Researcher: The target is an ArpU family transcriptional regulator: MIDRDTEIKVVALLVQINFSMVIDRKHPLTEQVIEVVKKMEPVDQQILMLKYLHIDSDSTSHTQIYNDMGLTEAVYRNSRLRGLTNLTKEMDFPFTITMKKRKRYSKKQ

The starting minibinder is: DVYEEIRLRALRRRLRAFVRAVRTGDFGEGDSDEAVEFRIMLGFVGEYHEELVPMATAKLGMTKEELEDAILSLSSEERVELLKRILAN

Predicted structure:
């Protein structure tokens, strides 16, 4: 499984892609991410779509998702980390994300 | 259309979360997944503020007072740009 620093970088990419959808902007990695997520185990796919890649993801908590899916918190956390790990393996992350430097990365497109 | 309305409501929630966080000083504390993800989202709102100000006033029904609260969190240079856009009407 990926370490916490890598996990946060992957999550930041997903949040950025979600944000681009909400502000009606193209993100260069959206299609690649969606292709990788579509090939995951169905449980992993559903978690990542609901928590990170849905237009309403900001109002949907981790607790709501695993309760609705009938999963324990432990099973949910492991499935979520497995999905994030698969993204890391299937994608070369072309950039490092920090909160202060995201403007420059967004504008390089 | 219906998708556009859903998208703009989602954007409004994020902008209002940002304004509330600035006003209260509460940017989500701790290392939980929710707190980290919340701070990341707020960072993107701040990063894109120049593009979002016209939307907030024209399309989202946010008040000038809400925008002024968010403006106080910005640099003097950024504040001047936001005020200029607000006052252009």
């Amino acid at each position: 499984m990926i370490d916490r620093d890598t996990e946060i970088k992957v999550v930041a990419l997903l949040v950025q892609i979600n944000f681009s959808m909400v502000i009606d902007r193209k993100h260069p990695l959206t299609e690649q991410v969606i292709e990788v997520v579509k090939k995951m185990e169905p449980v992993d796919q559903q978690i990542l779509m609901l928590k990170y890649l849905h237009i309403d993801s900001d109002s949907t908590s981790h607790t709501q998702i695993y309760n609705d899916m009938g999963l324990t918190e432990a099973v949910y956390r492991n499935s979520r980390l497995r999905g994030l790990t698969n993204l890391t393996k299937e994608m070369d992350f072309p950039f490092t994300i920090t909160m202060k430097k995201r403007k420059r990365y967004s504008k390089k497109q | 259309d219906v998708y556009e309305e859903i998208r703009l409501r989602a954007l409004r929630r994020r902008l209002r979360a940002f304004v509330r966080a600035v006003r209260t000083g509460d940017f989500g504390e701790g290392d939980s997944d929710e707190a980290v993800e919340f701070r990341i989202m707020l960072g993107f709102v701040g990063e894109y503020h120049e593009e979002l100000v016209p939307m907030a006033t024209a399309k989202l029904g946010m008040t000038k007072e809400e925008l002024e609260d968010a403006i106080l969190s910005l640099s003097s240079e950024e504040r001047v740009e936001l005020l200029k856009r607000i006052l252009a009407n």

Modeller: All structures and binding outcomes here are computed predictions, not assay measurements.

Researcher: Would the binder with Ile40→Phe and Met41→Arg bind more weakly than the starting design, or more strongly?

Modeller: More strongly, the predictions say. On the binder's second helix, Ile40 rests against target Ala12 and Val15, and the larger phenylalanine also reaches Ile8. Binder Met41 only grazes target Val15, whereas arginine lies against the target's acidic Asp58, though near its positive Lys51. The pose shifts, and either edit could be responsible. This becomes the working design.

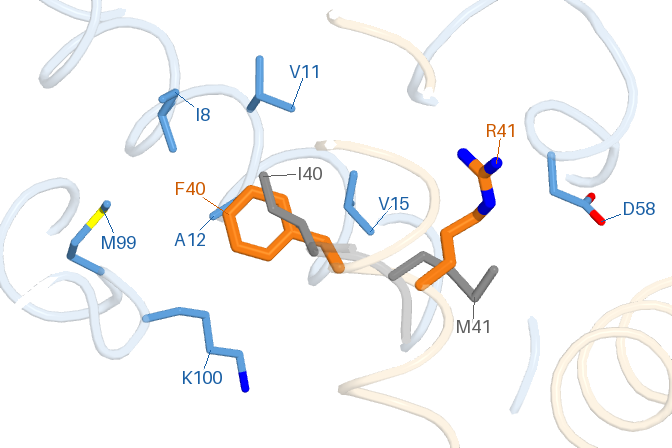
Ile40→Phe and Met41→Arg, with old side chains gray, new ones orange and target residues blue, including Ile8, Ala12, Val15 and Asp58. These views use one predicted model apiece and draw its polar contacts as dashes; the discussion ignores those that don't recur across predictions.

Researcher: How do Ser32→Arg, Glu34→Gly and Arg41→Asn affect affinity?

Modeller: Predicted affinity falls sharply, and no reliable pose emerges. Binder Glu34, on the second helix, forms a salt bridge with target Lys51 and sits against Ser61 and His62. Glycine removes that side chain and may loosen the helix. The binder also loses Arg41 and gains a charge at loop position 32, beside target Arg4, so the cause is uncertain. The edits are dropped.

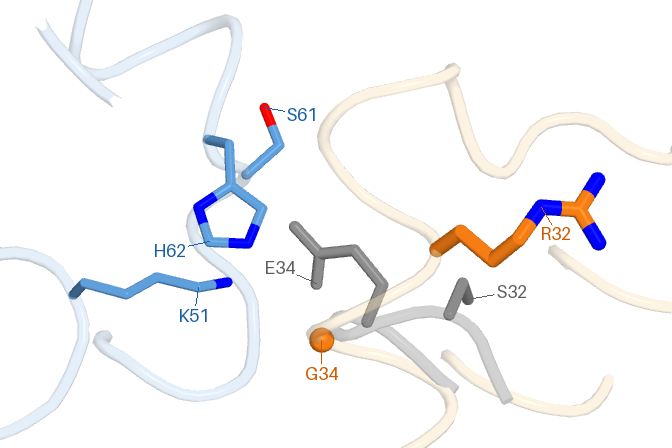
Glu34→Gly and Ser32→Arg, with target Lys51, Ser61 and His62.

Researcher: Are Asp31→Arg, Glu37→Ile and Glu47→Arg predicted to strengthen or weaken binding?

Modeller: To weaken it greatly, leaving no dependable pose. Binder Glu37, on the second helix, pairs with target Lys51 and Arg80 and hydrogen-bonds to Tyr52 and His62, none of which isoleucine's side chain can do. Binder Asp31 bonds through its backbone to target Arg4, which might repel an arginine. Binder Glu47 has no lasting contact. The working design stands.

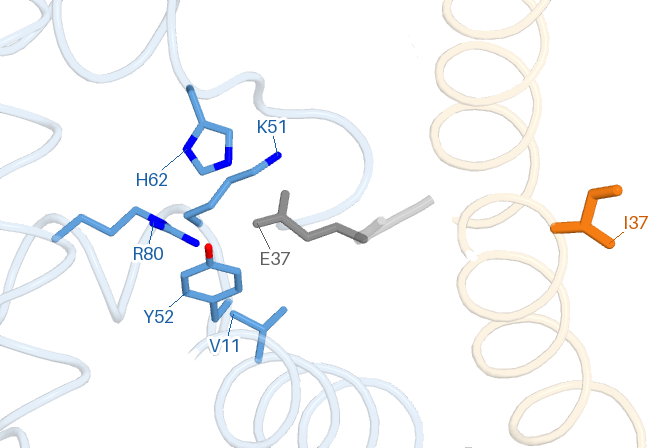
Glu37→Ile laid onto the earlier pose, with target Lys51, Tyr52, His62 and Arg80.

Researcher: Could Arg41→Met with Glu81→Asp boost binding?

Modeller: No, predicted binding drops steeply, so neither is kept. Binder residue 41 leaves target Asp58 for Phe19 as the pose shifts. Despite new contacts elsewhere, binder Asp31 and Asp33 lose their bonds to target Arg4, which may explain the drop. Binder position 81, on the fourth helix, has no stable target contact either way, but its edit cannot be excluded.

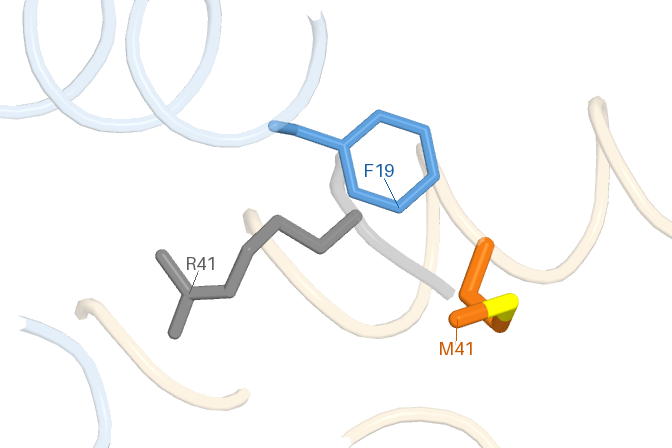
Arg41→Met beside target Phe19, with the old binder laid onto the new pose.

Researcher: Would a design with Glu34→His and Phe40→Val bind more weakly or more strongly?

Modeller: Far more weakly, by prediction, and it cannot be placed with confidence. Mostly neutral histidine is a poor replacement for an acid facing target Lys51. Valine is smaller than phenylalanine, favors helices less, and probably covers less of target Ile8, Ala12 and Val15. Both edits are discarded.

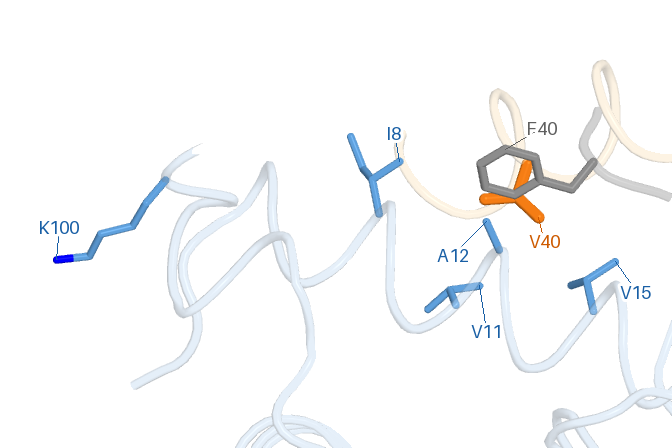
Phe40→Val, with target Ile8, Val11, Ala12 and Val15.

Researcher: What do Glu34→Leu and Glu37→Trp do to affinity?

Modeller: Computed affinity decreases greatly, with no trustworthy pose. Both binder glutamates pair with target Lys51, and Glu37 also with target Arg80. Hydrophobic replacements plausibly leave those charges without partners, and tryptophan may crowd the site. The working design keeps its acids.

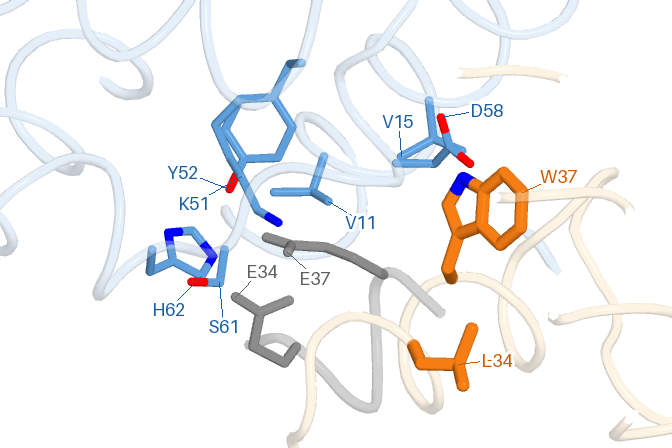
Glu37→Trp and Glu34→Leu laid onto the earlier pose, with target Lys51, Tyr52, Ser61 and His62.

Researcher: Should Arg7→Lys and Glu51→Asp strengthen or weaken binding?

Modeller: They are predicted to weaken it. Arg7, on the binder's first helix, hydrogen-bonds to the backbone of target Val22. Lysine instead forms a salt bridge with target Asp24 and touches Ile55. At binder position 51, aspartate preserves the salt bridge to target Arg25. The pose shifts, bringing binder Glu4 near the like-charged target Asp24. That repulsion or the lost hydrogen bond may outweigh the gains. Neither edit stays.

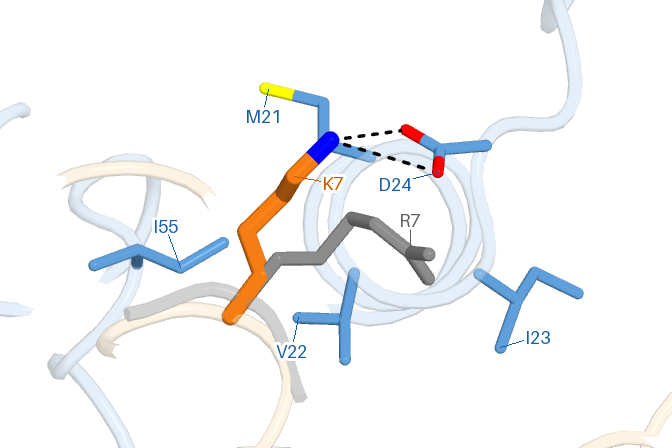
Arg7→Lys, with target Val22, Asp24 and Ile55.

Researcher: Could Arg7→Gln and Asp31→Ala improve binding?

Modeller: No, binding is expected to be much weaker, and the pose is unresolved. Glutamine is shorter than arginine and may not reach the backbone of target Val22. Alanine could in principle keep the binder loop's backbone bond to target Arg4, but it removes a nearby negative charge. Both are set aside.

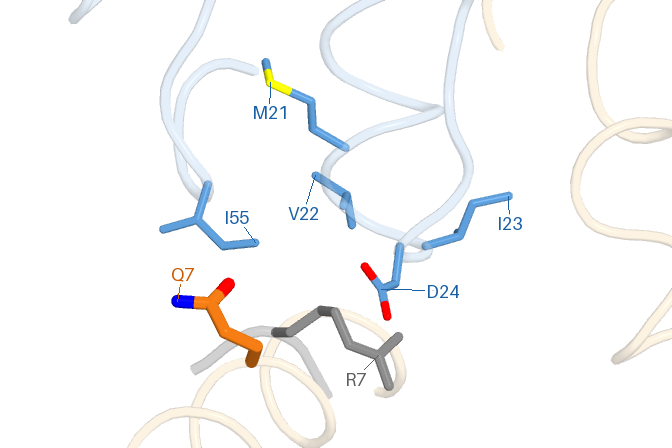
Arg7→Gln, with target Val22, Asp24 and Ile55.

Researcher: Would Arg7→Glu with Glu34→Met bind more weakly than the working design, or more strongly?

Modeller: Much more weakly in the predictions, with no convincing placement. Glutamate would put a negative charge near target Asp24, while methionine gives up the salt bridge to target Lys51. Either could be costly, and neither is carried forward.

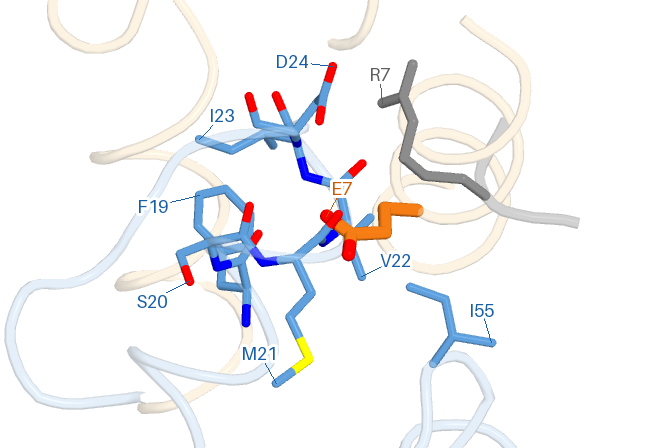
Arg7→Glu laid onto the earlier pose, with target Val22, Asp24 and Ile55.

Researcher: Evaluate the effect of Glu34→Asp and His49→Phe on affinity.

Modeller: Predicted affinity increases. The shorter aspartate retains the salt bridge to target Lys51 and the contacts with Ser61 and His62, suggesting that charge matters more than length here. Binder position 49, on the same helix, has no persistent target contact before or after, while binder Arg41 now also meets target Val15. The contacts do not settle which edit helps. Both join the working design.

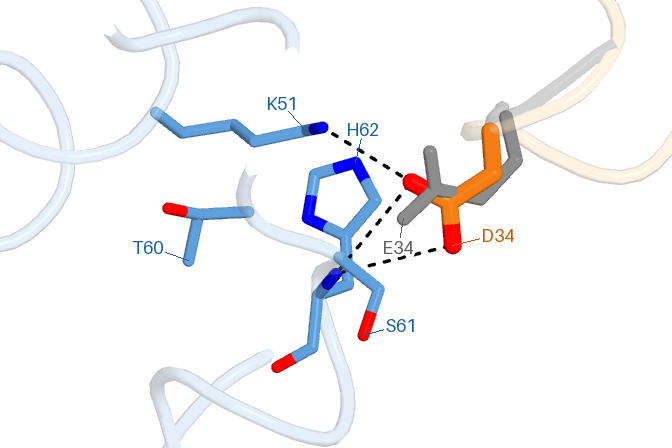
Glu34→Asp, with target Lys51, Ser61 and His62.

Researcher: Are Tyr3→Arg and Arg41→Met predicted to strengthen or weaken binding?

Modeller: Neither; predicted binding stays about the same, so the working design is unchanged. Binder position 3 stays off the interface. Methionine only brushes target Val15 and Asp58, where arginine sits closely, but it removes a positive charge near target Lys51, so the effects may cancel. The earlier steep loss involving Arg41→Met may therefore depend on the accompanying sequence.

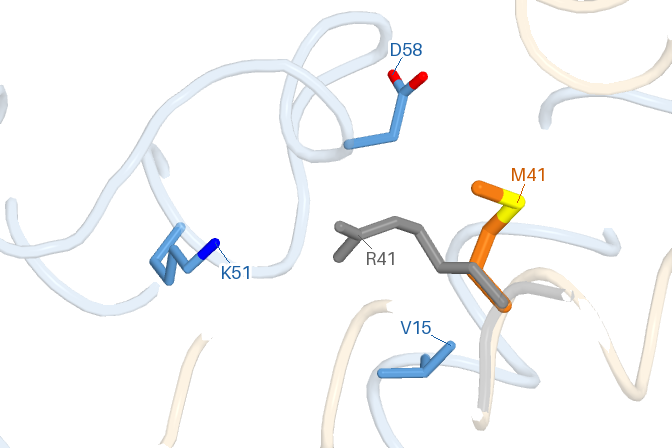
Arg41→Met, with target Val15, Lys51 and Asp58.

Researcher: Could Tyr3→Arg with Glu5→Asn boost binding?

Modeller: No, modelled binding is far weaker, without a credible pose, and both are dropped. Neither of these first-helix positions holds the target in the working design, so contacts do not explain this. Since Tyr3→Arg is tolerated in the previous design, suspicion falls on asparagine, which tends to destabilize helices.

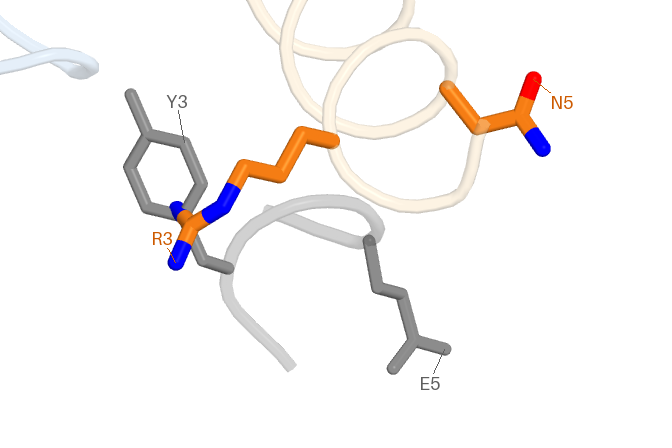
Tyr3→Arg and Glu5→Asn laid onto the earlier pose, with no target residue close enough to draw.

Researcher: Would Leu11→Gln, Arg13→Phe and Ser73→Tyr make binding weaker or stronger?

Modeller: Far weaker, as computed, with the pose left uncertain. On the binder's first helix, Leu11 lies against target Val22, and Arg13 forms salt bridges with target Asp56 and Asp58. The edits make the hydrophobic residue polar and the charged one hydrophobic, probably mismatching both surfaces. The third-helix edit, Ser73→Tyr, cannot be judged separately. None is kept.

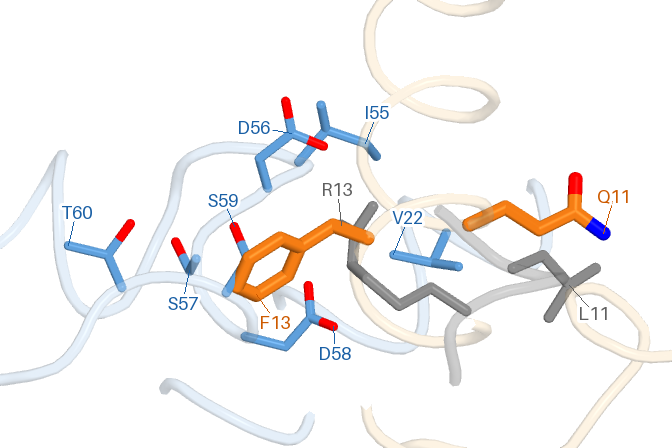
Arg13→Phe and Leu11→Gln laid onto the earlier pose, with target Val22, Asp56 and Asp58.

Researcher: How do Asp33→Pro and Phe40→Ile affect affinity?

Modeller: They have no discernible effect on predicted affinity and are not adopted. Proline still touches target His62 but loses aspartate's salt bridges to Arg4 and Arg80, and binder Glu37 loses its Arg80 bridge too. Relief of repulsion from target Glu7 may compensate, and proline is often tolerated at the start of a helix. Isoleucine keeps target Ala12 and Val15 while giving up Ile8 and Val11, so the aromatic ring seems dispensable.

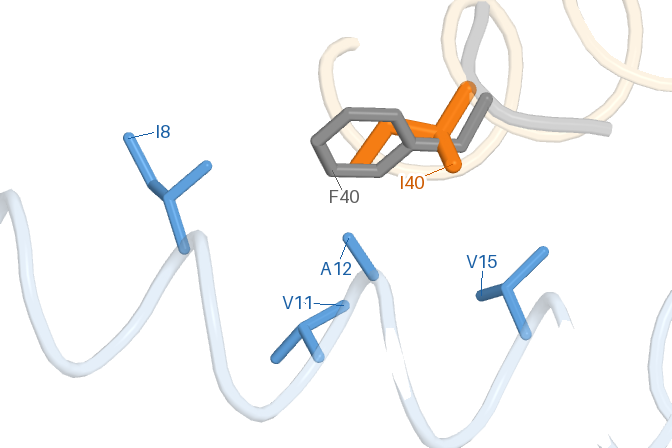
Phe40→Ile, with target Ile8, Val11, Ala12 and Val15.

Researcher: Is a design with Phe27→Leu and Phe40→Leu expected to gain or lose binding strength?

Modeller: Neither; it is predicted to be roughly level, and the working design stays. Binder loop position 27 has no regular target partner with either residue. Leucine at 40, like isoleucine, covers target Ala12 and Val15, again suggesting that a sizeable aliphatic side chain is enough for this hydrophobic patch.

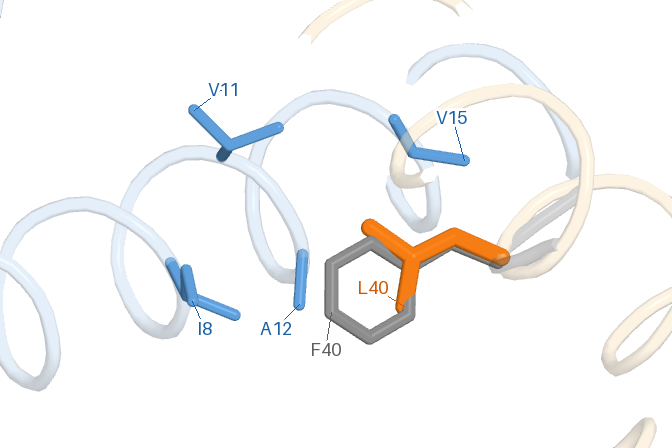
Phe40→Leu, with target Ile8, Val11, Ala12 and Val15.

Researcher: Could Glu37→His and Tyr48→Asp enhance binding?

Modeller: No, they are predicted to reduce it severely, and no clear pose remains. Histidine is unlikely to replace glutamate's salt bridges to target Lys51 and Arg80. Tyr48, further along the binder's second helix, lies against target Phe19, Ile23 and Met99 and hydrogen-bonds to the Lys100 backbone. A small, charged aspartate probably suits that greasy surface poorly. Both are rejected.

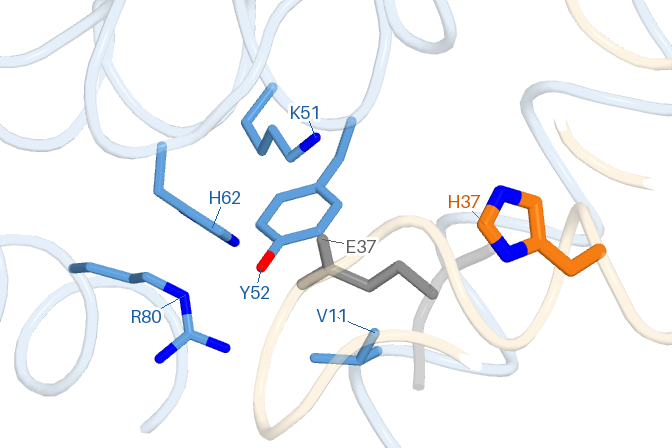
Glu37→His laid onto the earlier pose, with target Lys51, Tyr52, His62 and Arg80.

Researcher: Would a design with Met55→Ile, Leu67→Phe and Arg79→Leu bind more weakly or more strongly?

Modeller: More strongly, by prediction, and it becomes the working design. These positions, on the binder's second, third and fourth helices, make no sustained target contact before or after. Elsewhere, binder Leu11 and Arg14 gain contact with target Phe19, and binder Phe27 with target Tyr105, while binder Leu52 leaves target Ile23. The edits may act indirectly by adjusting how the helices pack, but none can be singled out.

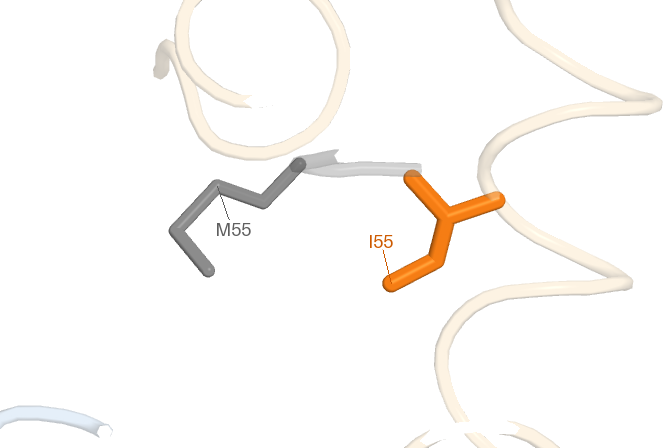
Met55→Ile, with the old binder laid onto the new pose and no target residue close enough to draw.

Researcher: What is the effect of Leu11→Glu, Arg13→His and Arg39→Met on affinity?

Modeller: Predicted affinity decreases greatly, with no secure pose. Glutamate would bring a charge against target Phe19 and Val22, and histidine probably forfeits the salt bridges to target Asp56 and Asp58. Replacing binder Arg39 might ease repulsion from target Arg102, but any benefit is outweighed. The edits are dropped.

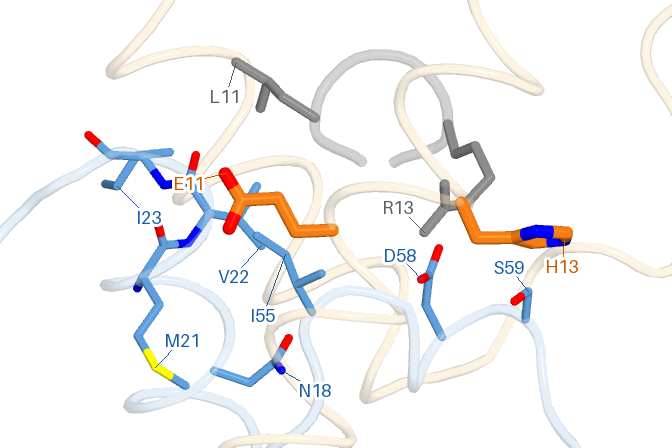
Arg13→His and Leu11→Glu laid onto the earlier pose, with target Asn18, Val22 and Asp58.

Researcher: Which design is best overall?

Modeller: The one carrying Glu34→Asp, Ile40→Phe, Met41→Arg, His49→Phe, Met55→Ile, Leu67→Phe and Arg79→Leu. It is predicted to bind far better than the start, with a confidently modelled interface.

Its sequence is: DVYEEIRLRALRRRLRAFVRAVRTGDFGEGDSDDAVEFRFRLGFVGEYFEELVPIATAKLGMTKEEFEDAILSLSSEELVELLKRILAN

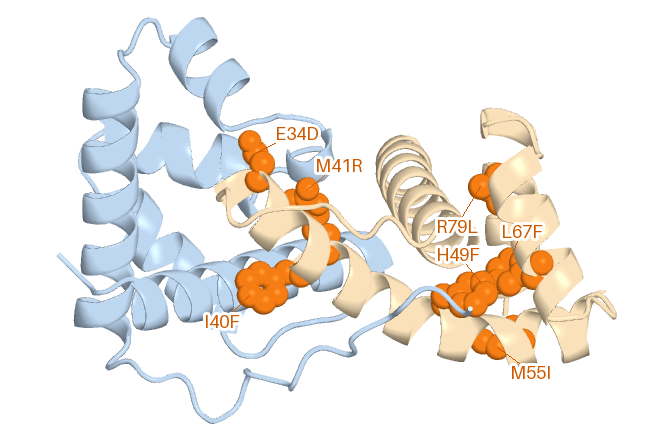
The whole final complex, with the target pale blue, the binder pale orange and side chains that differ from the start as orange spheres.

Researcher: What does this target want from a binder?

Modeller: The predictions favor acids at binder positions 34 and 37, facing the target's Lys51, His62 and Arg80 region. Aspartate or glutamate serves at 34, while every design replacing Glu37 fares much worse. On the binder's first helix, they favor Arg7 for the backbone of target Val22, hydrophobic Leu11 against target Phe19 and Val22, and Arg13 opposite target Asp56 and Asp58. Binder Arg14, Phe44 and Val45 also line the interface, though no edit tests them.

The target's hydrophobic stretch from Ile8 to Ile23 appears to suit phenylalanine, isoleucine or leucine at binder position 40, and tyrosine at 48. Binder positions 33 and 41 can tolerate change in some settings, and edits outside the interface can move predicted binding either way. Because the edits come in groups, these preferences are inferences. On that basis, the predictions favor keeping the charges matched and the helices intact, and they disfavor removing the acids at 34 and 37, replacing the arginines at 7 and 13, or putting strongly polar side chains at 11 and 48.